Side-chain edits to a nanobody against a phage head-tail adapter protein

The surface covered by this nanobody is made mostly of β-strands, with neighboring loops and a little helix, and it mixes charged, polar and hydrophobic side chains. It belongs to a phage head-tail adapter protein from Hyphomicrobiales.

Target sequence: MATNNSAGQLTERVAFEQKGSAPDGYGGTTTAFAEQFTCRAGFQHLRGGEAVQAARLQGQHTLIIRVRASSLTKAVTGDWRVRDTRKRTVYAIKDVELETNRMFISFTCQSGVAG

Starting nanobody: EVQLVESGGGLVQPGGSLTLSCAASGFTFSTYVMAWYRQAPGKKRELVAGISPAGLTFYMDSVKGRFTISRDNAKNSVYLQMNSLRAEDTAVYYCATPGRPYDADLEPSDIDLWGQGTLVTVSS

Here is the predicted structure of the unmutated complex.
Amino acid sequence: MATNNSAGQLTERVAFEQKGSAPDGYGGTTTAFAEQFTCRAGFQHLRGGEAVQAARLQGQHTLIIRVRASSLTKAVTGDWRVRDTRKRTVYAIKDVELETNRMFISFTCQSGVAG
Amino acid sequence: EVQLVESGGGLVQPGGSLTLSCAASGFTFSTYVMAWYRQAPGKKRELVAGISPAGLTFYMDSVKGRFTISRDNAKNSVYLQMNSLRAEDTAVYYCATPGRPYDADLEPSDIDLWGQGTLVTVSS
């Protein structure tokens, strides 16, 4: 993906939402996702790779959401979710990898699973 | 008028403690990522700590375990508790925000609003 190695190709904006718990008033808890922060992101739609073939066989749509590495984005784990702020599409995070250049984090994300 | 005003800086001995405060006005503070930066003489301004609207905190490696960022949305204020201070913590400390709700793009060029700064000097 040589065309996307530039630090300046983050043209989308995403929200990172953390799964949380709150008291429900009956001694238990309820689950809610809370928006923690937004940042610029690059979307990289996978074509013809092994990960795309595996997701296609499972009826899922996979893309890479790429963000600048920071203390905030490094806090994101697989139990968070990502929302495209423009299109409002929500993605599950399946993998988190600090890229070899250490300047970016790539999130392997899936949508279309609920539909 | 939109502004950030820092206070609490001063002279302190190594191993000592200070609490910095930043009062915000003119915007909806509770939805903004807030951060502290510092700039030592002759050095570039660097991110020290940040806090999301929901209270998620982050720190530069050299201050982890010594500094604590917190916020009080009712008072439109963000704080930096600095413990176990070292000479290398000497700097002007700035409160800052990117200028849009929830935005956590925190490179210095992403910052729209800076405070005037408060000086912290750690010297025996």
């Amino acid at each position: 993906m040589a065309t996307n190695n530039s630090a300046g190709q983050l043209t989308e904006r995403v929200a990172f939402e953390q799964k949380g718990s709150a008291p429900d008033g009956y001694g238990g808890t309820t689950t809610a996702f809370a928006e923690q922060f937004t940042c610029r992101a690059g979307f990289q739609h996978l074509r013809g790779g092994e990960a795309v073939q595996a997701a296609r066989l499972q009826g899922q749509h996979t893309l890479i959401i790429r963000v600048r590495a920071s203390s905030l984005t490094k806090a994101v784990t697989g139990d968070w979710r990502v929302r495209d702020t423009r299109k409002r599409t929500v993605y599950a995070i399946k993998d988190v990898e600090l890229e070899t250049n250490r300047m970016f984090i790539s999130f392997t994300c899936q949508s279309g699973v609920a539909g | 008028e939109v502004q950030l005003v820092e206070s609490g800086g001063g002279l302190v001995q190594p191993g000592g403690s200070l609490t910095l405060s930043c009062a915000a006005s003119g915007f909806t503070f509770s939805t903004y990522v807030m951060a502290w930066y510092r700039q030592a003489p002759g050095k570039k301004r660097e991110l020290v700590a940040g806090i999301s609207p929901a209270g998620l905190t982050f720190y530069m490696d050299s201050v982890k375990g010594r500094f604590t960022i917190s916020r009080d949305n009712a008072k439109n204020s963000v704080y930096l508790q600095m413990n176990s201070l070292r000479a290398e913590d000497t700097a002007v400390y700035y409160c800052a925000t990117p200028g849009r709700p929830y935005d956590a793009d925190l490179e210095p060029s992403d910052i729209d609003l800076w405070g005037q700064g408060t000086l912290v000097t750690v010297s025996s």

All structures and binding effects here are model predictions, so experiments might show something different. Each variant is compared with the parent, meaning the best design up to that point. Edits are always in the nanobody, and residues are numbered sequentially along each chain, without an antibody numbering scheme.

1. Pro53→Gln, in CDR2, is computed to be unfavorable. Proline only grazes target Gln36, yet with glutamine there is no reliable bound pose. So little contact is at stake that the rigid proline ring may matter mainly for the shape of the loop.

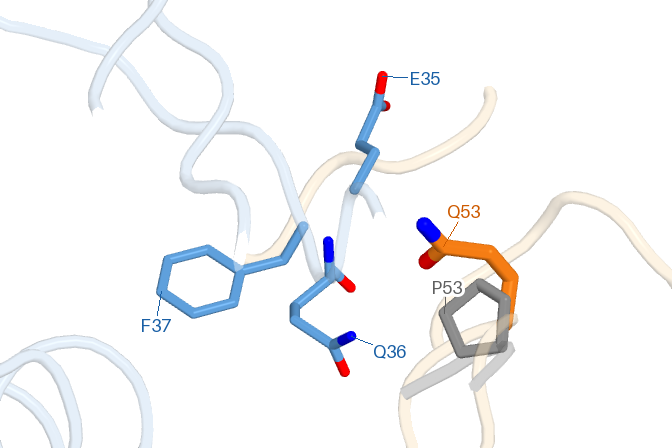
Pro53→Gln, with the old side chain in gray, the new one in orange, and target Glu35, Gln36 and Phe37 in blue. Each close-up shows one of several predicted models, with close polar atoms joined by dashes; a bond that most other predictions lack is treated as absent in the text.

2. Next door, Ala54→Val is computed to be neutral, and the parent stays. Valine, like alanine, makes only marginal contact with target Gln36, so its two extra carbons appear to add little. Elsewhere, binder Glu107 loses its packing against target Arg68.

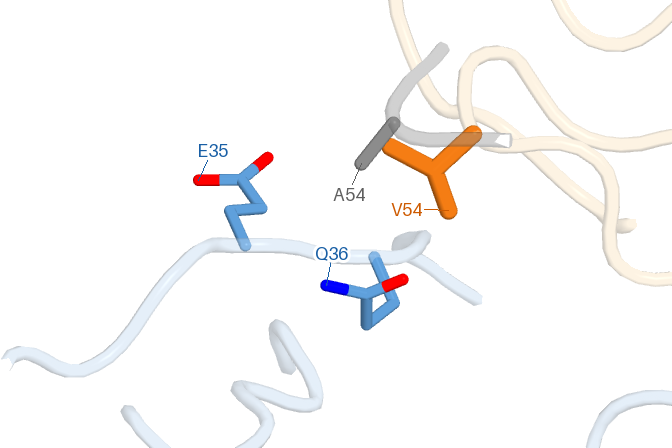
Ala54→Val beside target Glu35 and Gln36.

3. In CDR3, the computed effect of Ala104→Ile is unfavorable. Alanine rests against target Phe37 while its backbone hydrogen-bonds to that of target Thr38. The isoleucine variant cannot be placed with confidence, perhaps because a branched side chain does not fit where the two backbones come so close.

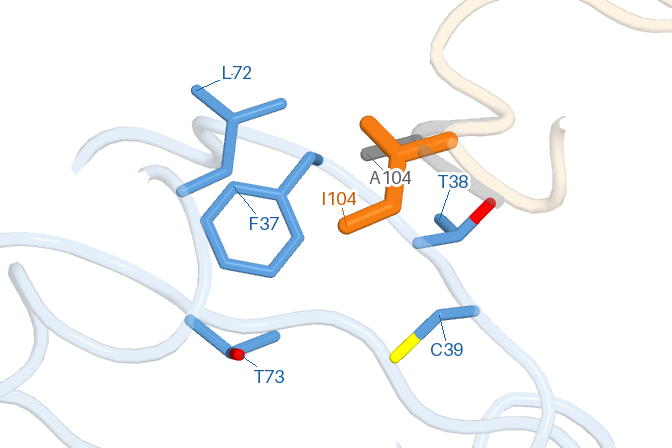
Ala104→Ile with target Phe37, Thr38, Cys39 and Leu72.

4. Ala54→Arg is computed to be favorable, and this variant becomes the parent. Where alanine hardly reached target Gln36, arginine lies against target Ala34 and Gln36 and hydrogen-bonds to the backbone of target Glu35. A long side chain with a hydrogen-bond donor at its tip seems to supply what valine could not.

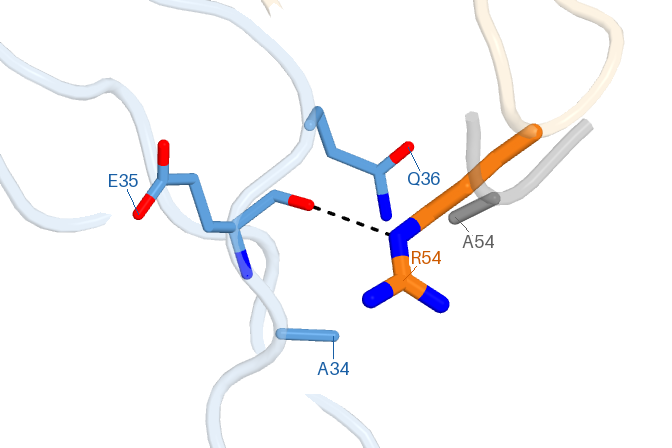
Ala54→Arg alongside target Ala34, Glu35 and Gln36.

5. Ala104→Leu comes out as strongly unfavorable in the computation. In this parent, alanine touches both Phe37 and Leu72 of the target and keeps its backbone bond to target Thr38. Leucine gives no dependable pose. With two larger hydrophobic residues faring poorly, the likely constraint is space.

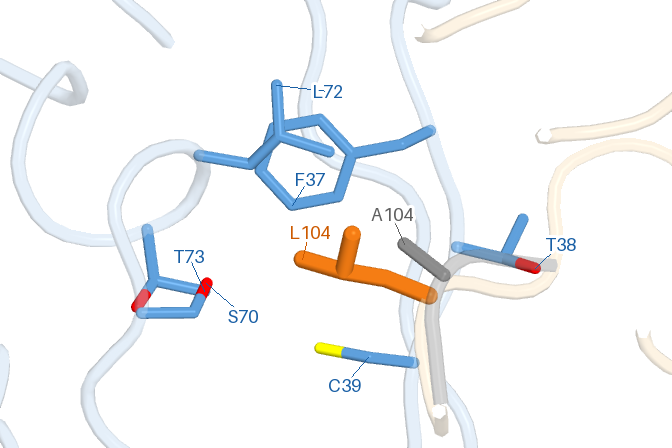
Ala104→Leu among target Phe37, Thr38, Cys39 and Leu72.

6. One residue earlier in CDR3, Asp103→Phe is computed to be highly unfavorable. The edit removes a salt bridge to target Arg13 and leaves the bound pose uncertain. Either the lost charge or the bulky ring could be responsible, and this variant alone cannot separate them.

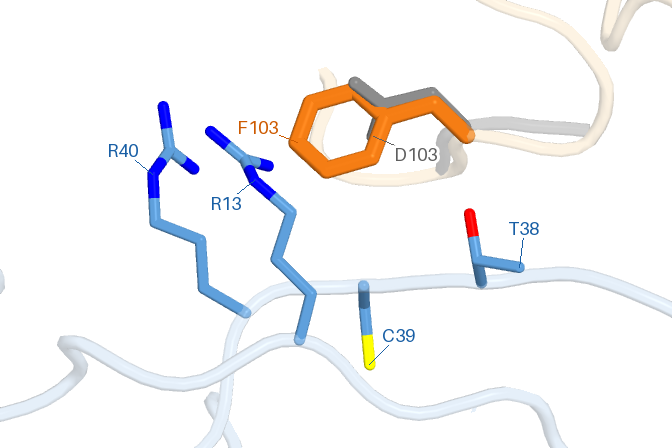
Asp103→Phe near target Arg13, Thr38, Cys39 and Arg40.

7. For Asp105→Gln, also in CDR3, the computed result is unfavorable by a wide margin. Aspartate forms salt bridges with target Arg13 and Arg40, packs against target Cys39 and Arg40, and hydrogen-bonds to the Arg40 backbone. Glutamine yields no trustworthy pose. Being neutral and longer, it probably matches neither the charge nor the geometry of this site.

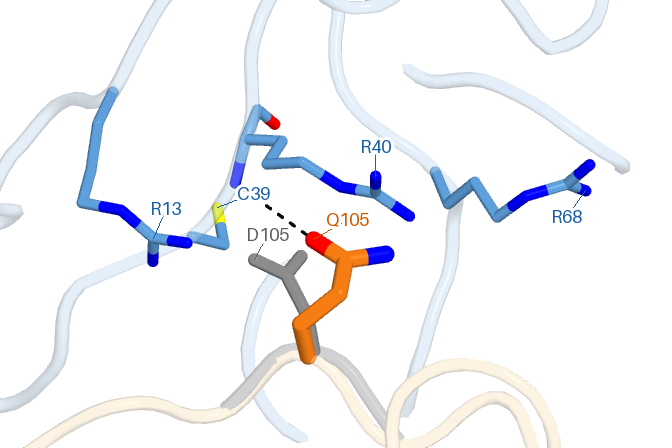
Asp105→Gln with target Arg13, Cys39, Arg40 and Arg68.

8. Phe58→Ile, in CDR2, makes essentially no computed difference and is not kept. Both side chains lie against target Ser71 and Leu72, and binder Leu56 picks up a contact with target Phe37. This patch appears content with a hydrophobic partner, whether aromatic or aliphatic.

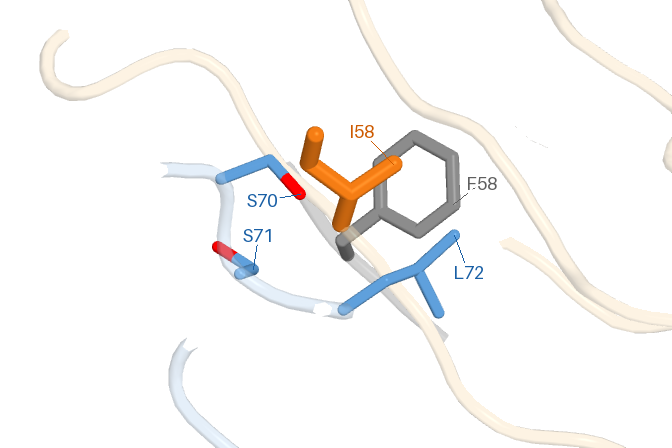
Phe58→Ile next to target Ser70, Ser71 and Leu72.

9. The CDR3 edit Arg100→Ser is computed to be unfavorable. Arginine brings a positive charge close to target Arg13 but also packs against it, whereas serine makes no consistent contact with the target. Arginines can stack despite their like charges, and here the packing may outweigh the repulsion.

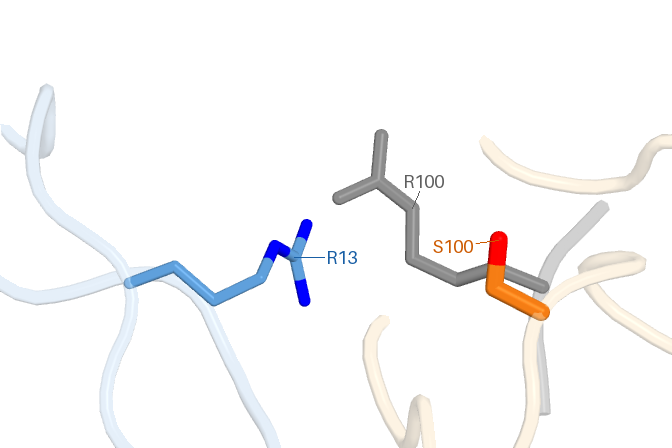
Arg100→Ser and target Arg13.

10. Back in CDR2, Ser52→Thr has a favorable computed effect and joins Arg54 in the parent. Serine only brushes target Gln36, while threonine packs against target Leu72. The added methyl group plausibly reaches hydrophobic surface without giving up the hydroxyl.

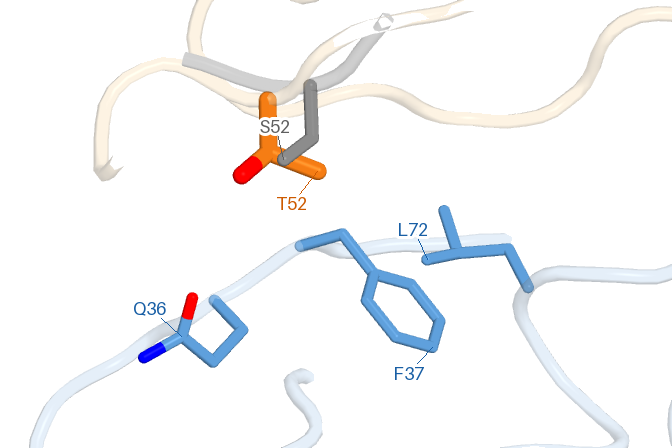
Ser52→Thr with target Gln36, Phe37 and Leu72.

11. Tyr102→Ile, in CDR3, is computed to be very unfavorable. Tyrosine lies against target Glu35 and Phe37. Isoleucine keeps the Glu35 contact and the backbone hydrogen bond to target Thr38, but packs against Thr38 in place of Phe37. This suggests that contact between the two aromatic residues is worth a great deal.

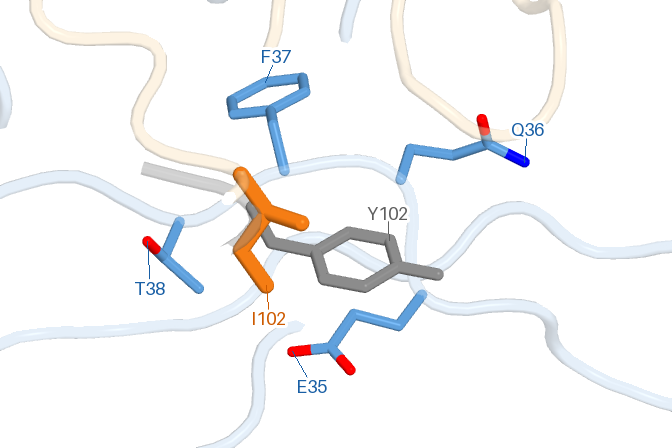
Tyr102→Ile beside target Glu35, Gln36, Phe37 and Thr38.

12. With Asp105→Asn, the prediction is unfavorable. Asparagine preserves the packing against target Cys39 and Arg40 and the hydrogen bond to the Arg40 backbone, but both salt bridges disappear. A backbone hydrogen bond between binder Tyr59 and target Ser71 is also lost. Since the two side chains are nearly the same shape, charge is the likeliest explanation.

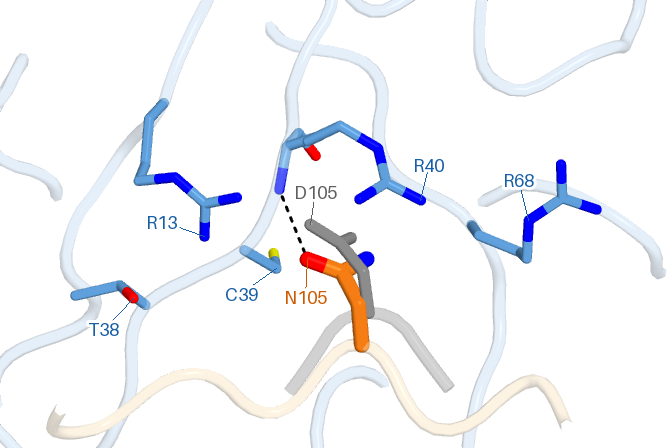
Asp105→Asn among target Arg13, Cys39, Arg40 and Arg68.

13. Arg54→Gly is computed to be unfavorable, so arginine stays. Glycine gives up the packing against target Ala34 and the hydrogen bond to target Glu35, and scarcely meets target Gln36. This supports the idea that position 54 benefits from reach.

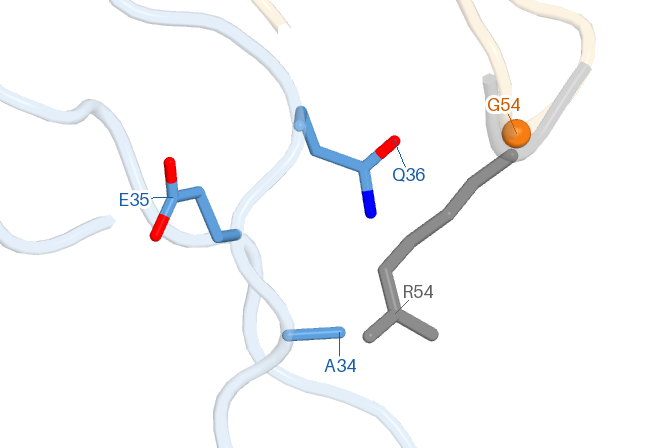
Arg54→Gly with target Ala34, Glu35 and Gln36.

14. Pro53→Tyr brings a large unfavorable change in predicted binding. Tyrosine makes more contact than proline, hydrogen-bonding to target Glu35 and packing against target Gln36 and Phe37. However, binder Arg54 loses target Ala34, and binder Tyr102, despite gaining a backbone hydrogen bond to target Thr38, no longer packs against Glu35 or Phe37. The new ring seems to make its contacts at the expense of more valuable ones, and the loop may also miss proline's rigidity.

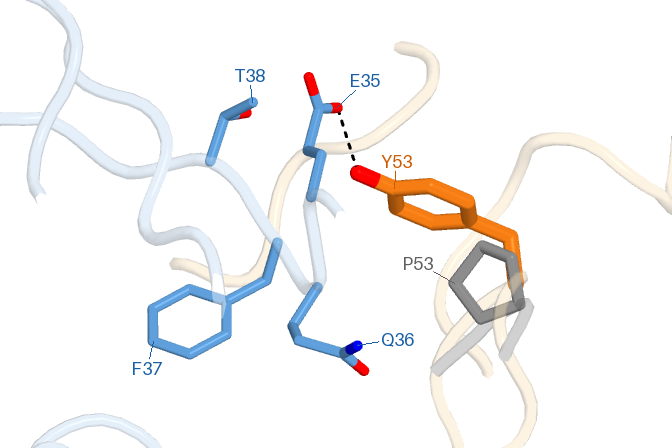
Pro53→Tyr near target Glu35, Gln36, Phe37 and Thr38.

15. In CDR2, Leu56→Ile is computed to be about neutral, leaving the parent unchanged. Isoleucine keeps the contact with target Leu72 and adds target Gln36 and Trp80, while binder Tyr59 loses its backbone hydrogen bond to target Ser71. These changes may offset each other, or may all be minor.

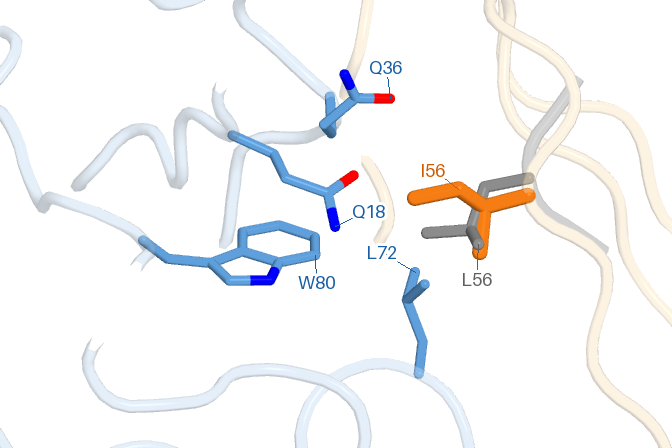
Leu56→Ile with target Gln18, Gln36, Leu72 and Trp80.

16. Asp103→Ser is computed to be favorable and is carried forward. Serine gives up the salt bridge and only skims target Arg13 and Thr38. Elsewhere, target Gln36 gains a hydrogen bond with binder Thr52 and packing from binder Leu56, while the bond between binder Tyr59 and target Ser71 is lost. The local contacts do not explain the gain. Still, the charge is evidently dispensable, which points to bulk as phenylalanine's problem here.

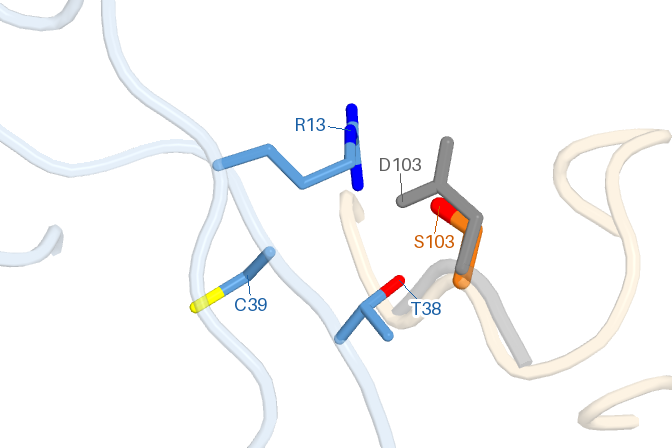
Asp103→Ser beside target Arg13, Thr38 and Cys39.

The best design overall combines Ser52→Thr, Ala54→Arg and Asp103→Ser. Its binding is computed to be far more favorable than that of the starting nanobody, and its interface is predicted with confidence.

Final nanobody: EVQLVESGGGLVQPGGSLTLSCAASGFTFSTYVMAWYRQAPGKKRELVAGITPRGLTFYMDSVKGRFTISRDNAKNSVYLQMNSLRAEDTAVYYCATPGRPYSADLEPSDIDLWGQGTLVTVSS

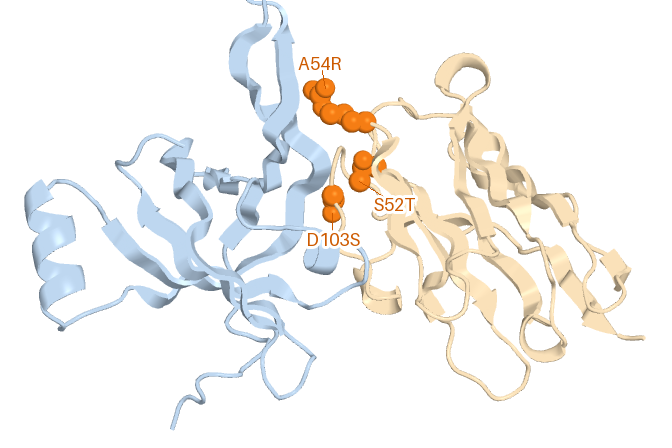
The final complex, with the target in pale blue, the binder in pale orange, and the side chains that differ from the start as orange spheres.

Against this target, the predictions favor a CDR3 that pairs its backbone with target Thr38 through binder positions 102 and 104. They prefer aromatic tyrosine at 102 and small alanine at 104, both against target Phe37, and negatively charged aspartate at 105 to bridge target Arg13 and Arg40. Binder Arg100 is worth keeping despite the like charge nearby, and small, neutral serine does best among the residues tried at 103. Binder Glu107 and Asp110 meet target Arg68 and Arg40 respectively, though no variant tests them.

In CDR2, the predictions favor threonine at 52 and hydrophobic side chains at 56 and 58 around target Leu72, with isoleucine tolerated at either of the latter two. They also favor proline at 53 and a long hydrogen-bond donor, arginine, at 54 to reach the backbone of target Glu35. They weigh against bulk at 103 or 104, loss of the charge at 105, and new contacts that come at the cost of binder Tyr102's packing.